Scientist: The binder covers a face of strands and an adjoining helical stretch near the C-terminus of its target, the bacterial UPF0237 protein DBY32_05990. The binder itself is a 91-residue miniprotein.

Target: MRIVVTIVGKDRVGIIARVSNVLAEHNINILNINQNIMDGFFNMVLIANMENADLQLDKLKEVFNTLGEELGVEARVQSEDIFTAMHRI

Starting design: SPPKSVLFLIPAEDGSELFFQVIQLPGGTALVVLSLNGERNAIIIRDSELVDKLLSVDQDDPEDLKKAYKENWEEMRKIAKEKFGVKLKPL

Computed backbone of the complex, before any changes:
Amino acid sequence: MRIVVTIVGKDRVGIIARVSNVLAEHNINILNINQNIMDGFFNMVLIANMENADLQLDKLKEVFNTLGEELGVEARVQSEDIFTAMHRI
Amino acid sequence: SPPKSVLFLIPAEDGSELFFQVIQLPGGTALVVLSLNGERNAIIIRDSELVDKLLSVDQDDPEDLKKAYKENWEEMRKIAKEKFGVKLKPL
Repeated sequence: MRIVVTIVGKDRVGIIARVSNVLAEHNINILNINQNIMDGFFNMVLIANMENADLQLDKLKEVFNTLGEELGVEARVQSEDIFTAMHRI
Repeated sequence: SPPKSVLFLIPAEDGSELFFQVIQLPGGTALVVLSLNGERNAIIIRDSELVDKLLSVDQDDPEDLKKAYKENWEEMRKIAKEKFGVKLKPL
């Protein structure tokens, strides 16, 4: 299953490293990273493959919600399937 | 607290996938960030009605996301074309 991870908030040192470590700890491969810093906001959208993950999506959402609270940023995890439904209009 | 945001992954006419992200700013405005093929551009939109419509989407609900995309497609198409030179796949 492919997922989309979105991070938005005030720019802070080590955000990318923290996100990457969480994904690696759960055996999730990053496929693509789009990141940007504009007007003091850090914005990252990444695509990952959780086919071999050691937890389910609902638990991963909780992990990222906790990470987001710790870092003071929005951290969201969504199934890529949410977006493919839009393509089948 | 962090700003609200919404992400749309939109098919472009050439078969590529456009990342269309709306990030809340103060005063009823938003930052729109588009990313396609490694290129990124951003603009500020000041249409508070459009901003409210897009930011009120329940992103965990595929039907809500799809509805918002269909309802706002013309506005999003104009932004993509005029500001970033990207043609969206027709509905």

Colleague: Every structure and binding outcome here is computed, not measured. In the starting model, the binder's strands lie against the target's strands, while its second helix meets target Ile82, Met86 and Ile89.

Scientist: Binder Leu65, in that helix, packs against target Ile82 and Met86. Is Leu65Tyr an improvement on the starting design?

Colleague: Yes, a predicted improvement, and it becomes the current lead. Tyrosine keeps both contacts, adds target Phe83 and hydrogen-bonds to Gln78. Its ring probably fills the hydrophobic patch while its hydroxyl finds a partner at the edge.

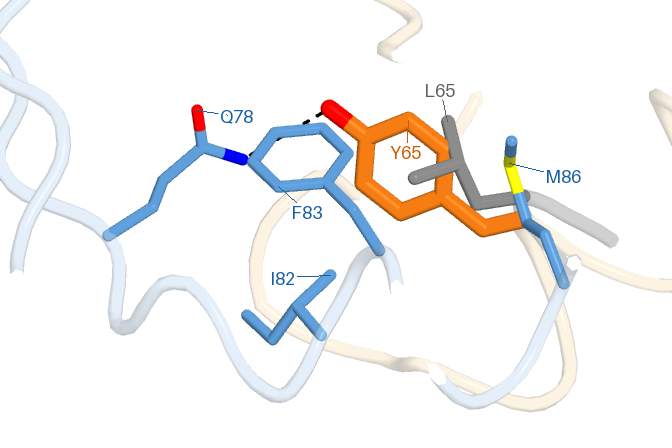
Leu65Tyr near target Gln78, Ile82, Phe83 and Met86, with the old side chain gray, the new one orange and target residues blue. Each close-up shows one of several predicted models, with close polar atoms joined by dashes; the description keeps to bonds found in a majority of the models.

Scientist: Binder Arg40, in the fourth strand, only grazes target Asn34, Asn36 and Met38. Will Arg40Gln let the binder engage more strongly?

Colleague: No, about as strongly in the prediction, so arginine stays. Glutamine hydrogen-bonds to target Asn36, but binder Ser35 loses its bond to Asn34, perhaps an even trade.

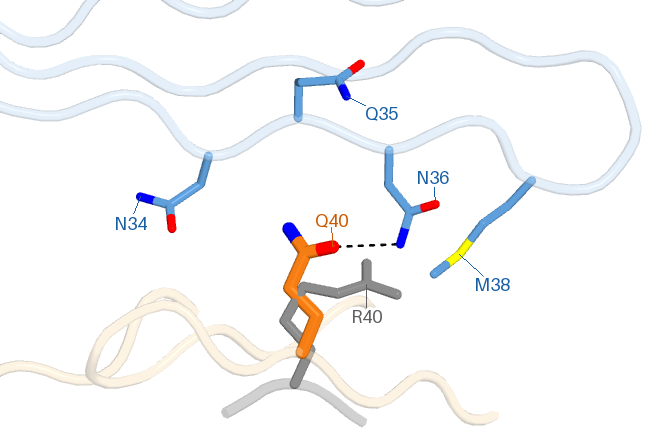
Arg40Gln beside target Asn34, Asn36 and Met38.

Scientist: Binder Phe8, in the first strand, rests on target Met86. True or false: Phe8Ser makes a weaker binder.

Colleague: True, it is predicted to become weaker. Serine makes no lasting target contact, and is presumably too small and polar to cover the methionine.

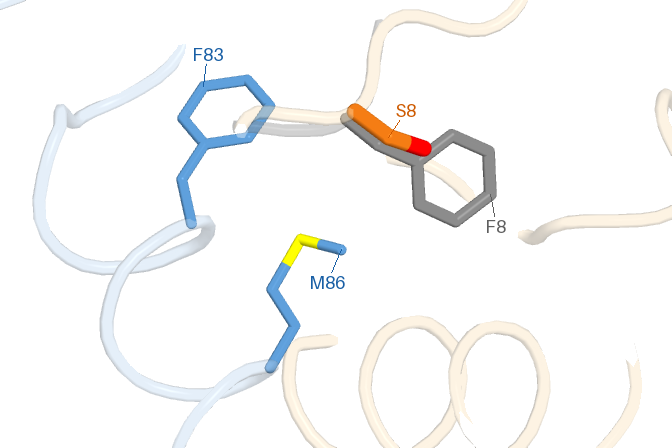
Phe8Ser beside target Phe83 and Met86.

Scientist: Binder Lys66, in the second helix, touches target Ile89. Would the Lys66Met mutant be preferred over the current lead?

Colleague: No, the current lead is expected to bind better. Methionine moves onto target Met86, while binder Phe8 loses that contact and Tyr65 loses its hydrogen bond. An uncharged chain here may disturb the neighbors' packing.

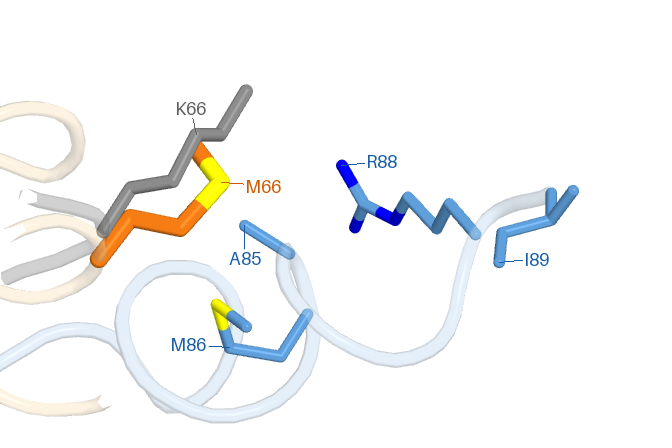
Lys66Met beside target Met86 and Ile89.

Scientist: Binder Leu31, in the third strand, sits against target Met38. Is Leu31Tyr favorable or unfavorable?

Colleague: Favorable, with a large predicted gain, so it joins Tyr65 in the current lead. Tyrosine still contacts Met38, binder Ile23 now reaches it too, and binder Pro26 meets target Phe41. The ring may help this corner settle together, though the contacts hardly explain so large an effect.

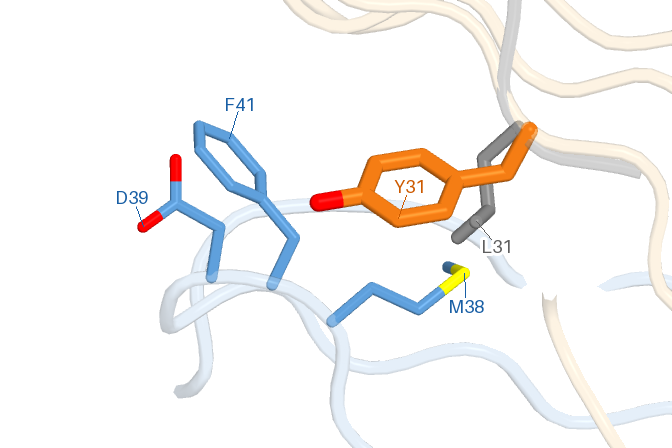
Leu31Tyr beside target Met38, Asp39 and Phe41.

Scientist: Leu91, the binder's last residue, has no consistent target contact in the current lead. How would binding shift with Leu91Gln?

Colleague: It is not expected to shift, and leucine stays. Glutamine just brushes target Ile89, so this terminus seems to contribute little.

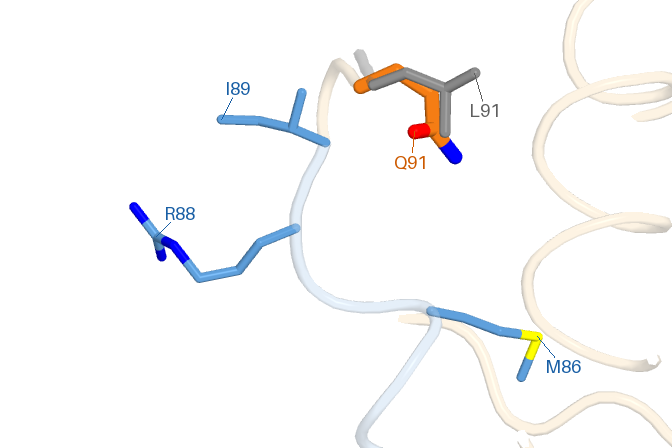
Leu91Gln near target Met86, Arg88 and Ile89.

Scientist: Back to binder Phe8 on target Met86. Is Phe8Leu an improvement?

Colleague: No, the model makes it a step backward. Leucine leaves Met86 and only skims target Phe83. Taken with the serine result, this suggests the position needs the ring's size and shape, beyond mere hydrophobicity.

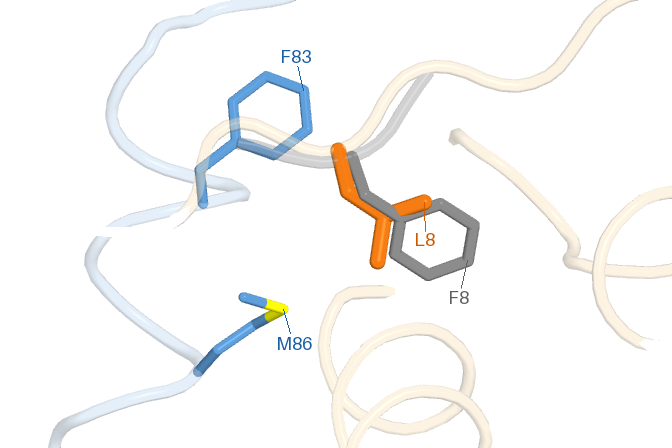
Phe8Leu beside target Phe83 and Met86.

Scientist: Asp60, in a binder loop, forms a salt bridge with target Lys61. Will Asp60Ser give stronger engagement?

Colleague: No, predicted binding is about as strong, and aspartate stays. Serine gives up the bridge and hardly reaches target Ile82. The charge pair may be worth little because water competes for both partners.

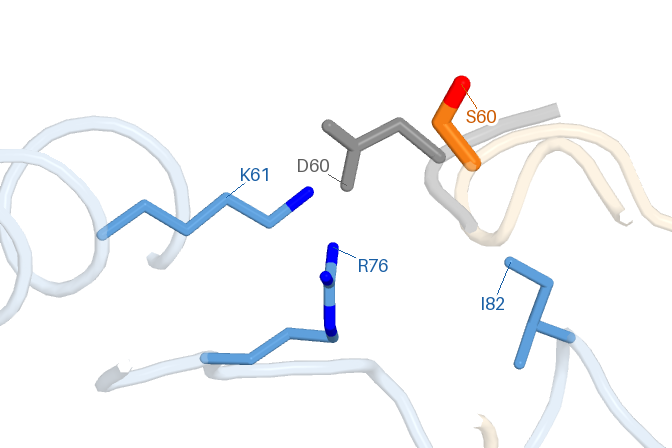
Asp60Ser near target Lys61, Arg76 and Ile82.

Scientist: Binder Tyr65 hydrogen-bonds to target Gln78 and lies on Ile82, Phe83 and Met86. True or false: Tyr65Trp weakens binding.

Colleague: True, and the predicted loss is large. Tryptophan contacts target Met86 and His87 but abandons Gln78, Ile82 and Phe83. Binder Leu7 and Phe8 also lose contacts with this helix, suggesting the double ring is too bulky to fit.

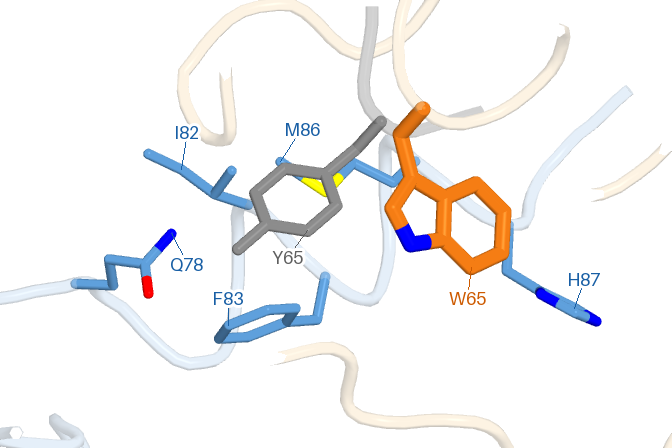
Tyr65Trp among target Gln78, Ile82, Phe83, Met86 and His87.

Scientist: Binder Leu25, in the second strand, touches target Asp39 and Phe41. Would Leu25Tyr be preferred?

Colleague: No, the predictions favor the current lead. Tyrosine keeps Phe41 but trades Asp39 for Met38, which binder Ile23 no longer touches. Another ring near binder Tyr31 may crowd this corner.

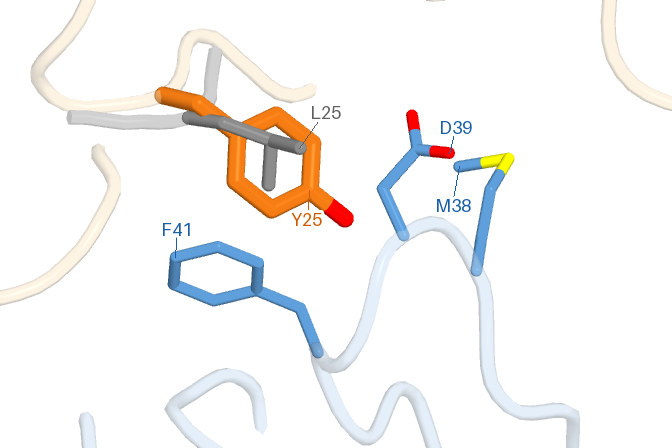
Leu25Tyr beside target Met38, Asp39 and Phe41.

Scientist: Binder Ile23, on the same strand, contacts target Val8, Met38 and Asn43. Is Ile23Leu favorable or unfavorable?

Colleague: Neither; it looks neutral in the model, so isoleucine stays. Leucine reaches the same residues, and apparently either branching pattern fills the space.

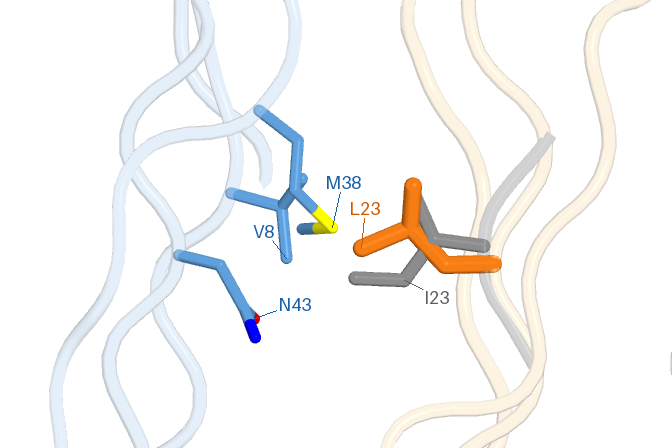
Ile23Leu among target Val8, Met38 and Asn43.

Scientist: Return to binder Tyr65, with its bond to target Gln78 and its packing on Ile82, Phe83 and Met86. How would binding shift with Tyr65Ile?

Colleague: It is predicted to weaken. Isoleucine keeps those hydrophobic partners but cannot bond to Gln78. Leucine, isoleucine and tryptophan all lack that bond and all trail tyrosine, so the hydroxyl probably matters along with the ring's fit.

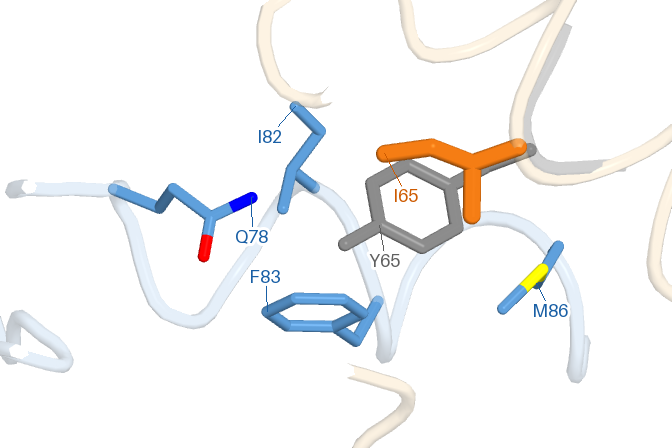
Tyr65Ile among target Gln78, Ile82, Phe83 and Met86.

Scientist: Gln59, in a binder loop, leans on target Arg76 and makes a backbone hydrogen bond with Gln78. Is Gln59Gly an improvement?

Colleague: No, it is a predicted step backward. Glycine makes a backbone bond with Arg76 instead, but has no side chain to pack there. Binder Ser5, Leu7 and Phe8 lose contacts despite new backbone bonds nearby, so a looser loop may let the interface slip.

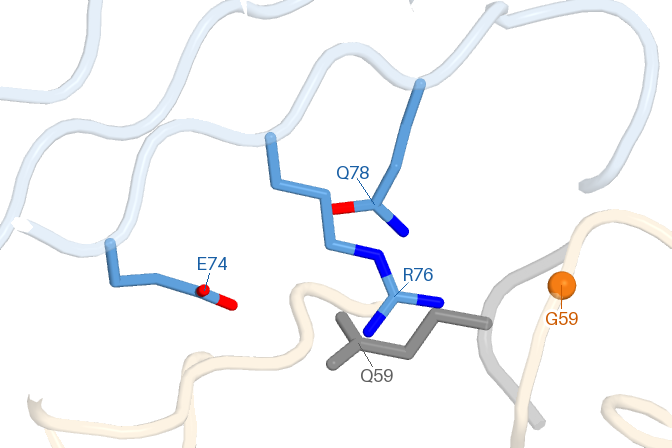
Gln59Gly near target Glu74, Arg76 and Gln78.

Scientist: Binder Pro11, in the first strand, rests against target His87. Will Pro11Lys make the binder engage more strongly?

Colleague: No, about as strongly by the computation, and proline stays. Lysine keeps the contact and adds a backbone hydrogen bond with His87. That gain may be offset by losing proline's rigidity.

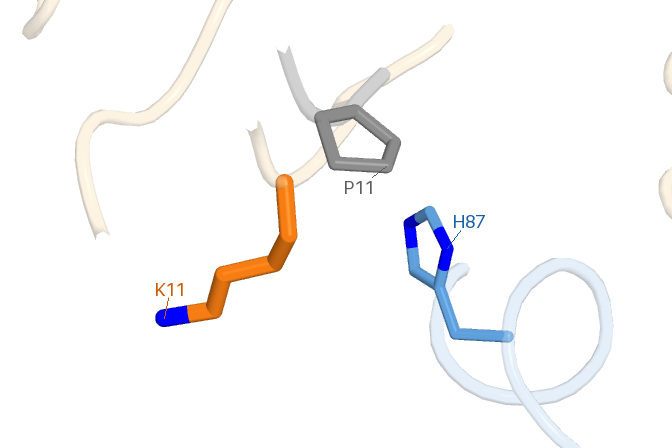
Pro11Lys beside target His87.

Scientist: Binder Phe19, in the second strand, lies on target Val45 and Ile47. True or false: Phe19Gln makes a weaker binder.

Colleague: False, it is predicted to become stronger, and Gln19 enters the current lead. Glutamine gives up Ile47 but keeps Val45 and hydrogen-bonds to target Asn34, while binder Leu7 gains contact with Val45. A slimmer chain with an amide tip seems to suit this boundary between hydrophobic and polar surface.

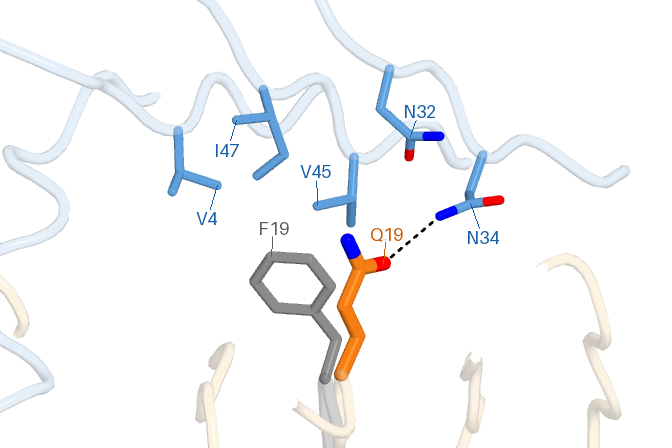
Phe19Gln near target Asn34, Val45 and Ile47.

Scientist: Binder Lys66 still touches target Ile89. Would Lys66Arg be preferred?

Colleague: No, neither is predicted to bind better, so lysine stays. Arginine contacts target Met86 and hydrogen-bonds to the backbone of Ala85 and Arg88. Methionine also moved to Met86 but fared worse, so a positively charged, hydrogen-bonding tip may be what counts.

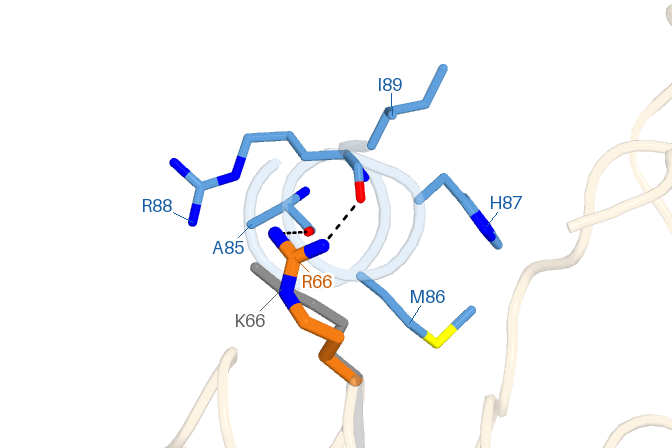
Lys66Arg near target Ala85, Met86, Arg88 and Ile89.

Scientist: Binder Leu7, in the first strand, packs among target Val4, Val45 and Phe83. Is Leu7Tyr favorable or unfavorable?

Colleague: Unfavorable, by the prediction. Tyrosine keeps those partners and adds target Thr6, but binder Gln19 loses both Asn34 and Val45. The larger ring probably pushes that neighbor aside.

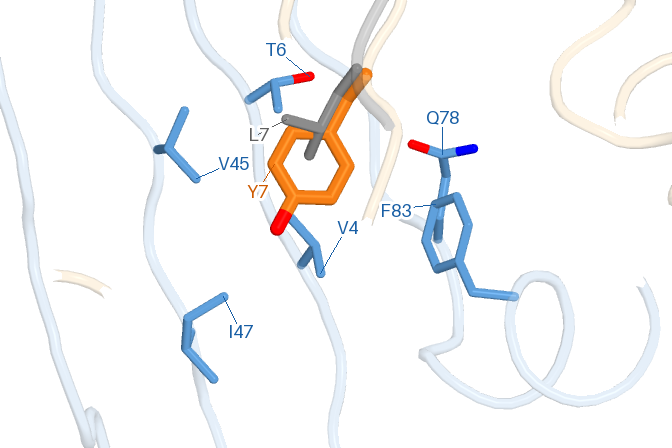
Leu7Tyr among target Val4, Thr6, Val45 and Phe83.

Scientist: Which design comes out best overall?

Colleague: The Phe19Gln/Leu31Tyr/Leu65Tyr mutant, which is predicted to bind far better than the starting design. Its interface is modeled with confidence, and there binder Tyr31 also hydrogen-bonds to target Asp39.

Final design: SPPKSVLFLIPAEDGSELQFQVIQLPGGTAYVVLSLNGERNAIIIRDSELVDKLLSVDQDDPEDYKKAYKENWEEMRKIAKEKFGVKLKPL

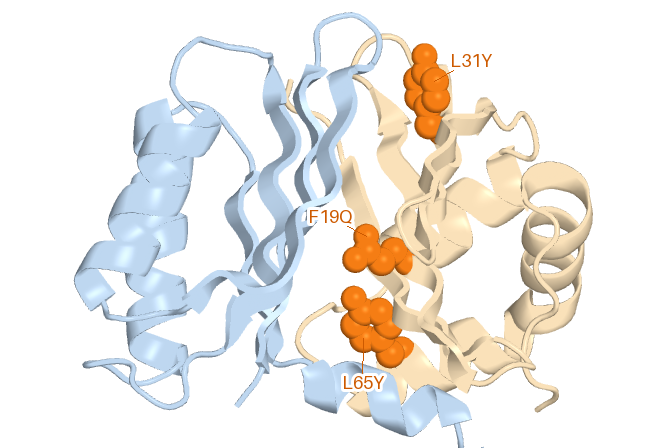
The whole final complex, with the target pale blue, the binder pale orange and the side chains that differ from the start as orange spheres.

Scientist: So what does this target want from a binder?

Colleague: The predictions favor well-fitted hydrophobic side chains, with hydrogen bonds at the borders of each patch. Against target Ile82, Phe83 and Met86, they favor tyrosine at binder position 65, reaching Gln78, with phenylalanine at 8 and lysine or arginine at 66. Around target Met38 and Phe41, they favor tyrosine at 31, leucine at 25, and isoleucine or leucine at 23. Near target Val45, they favor leucine at 7 and glutamine at 19, which bonds to Asn34. Binder Gln59 is worth keeping against target Arg76, while the substitutions tried at 11, 40, 60 and 91 make little predicted difference.

The models argue against shrinking Phe8, putting glycine at 59 or methionine at 66, and replacing Tyr65 with an aliphatic chain. They also disfavor extra bulk where it seems to displace neighboring contacts: tyrosine at 7 or 25 and, above all, tryptophan at 65.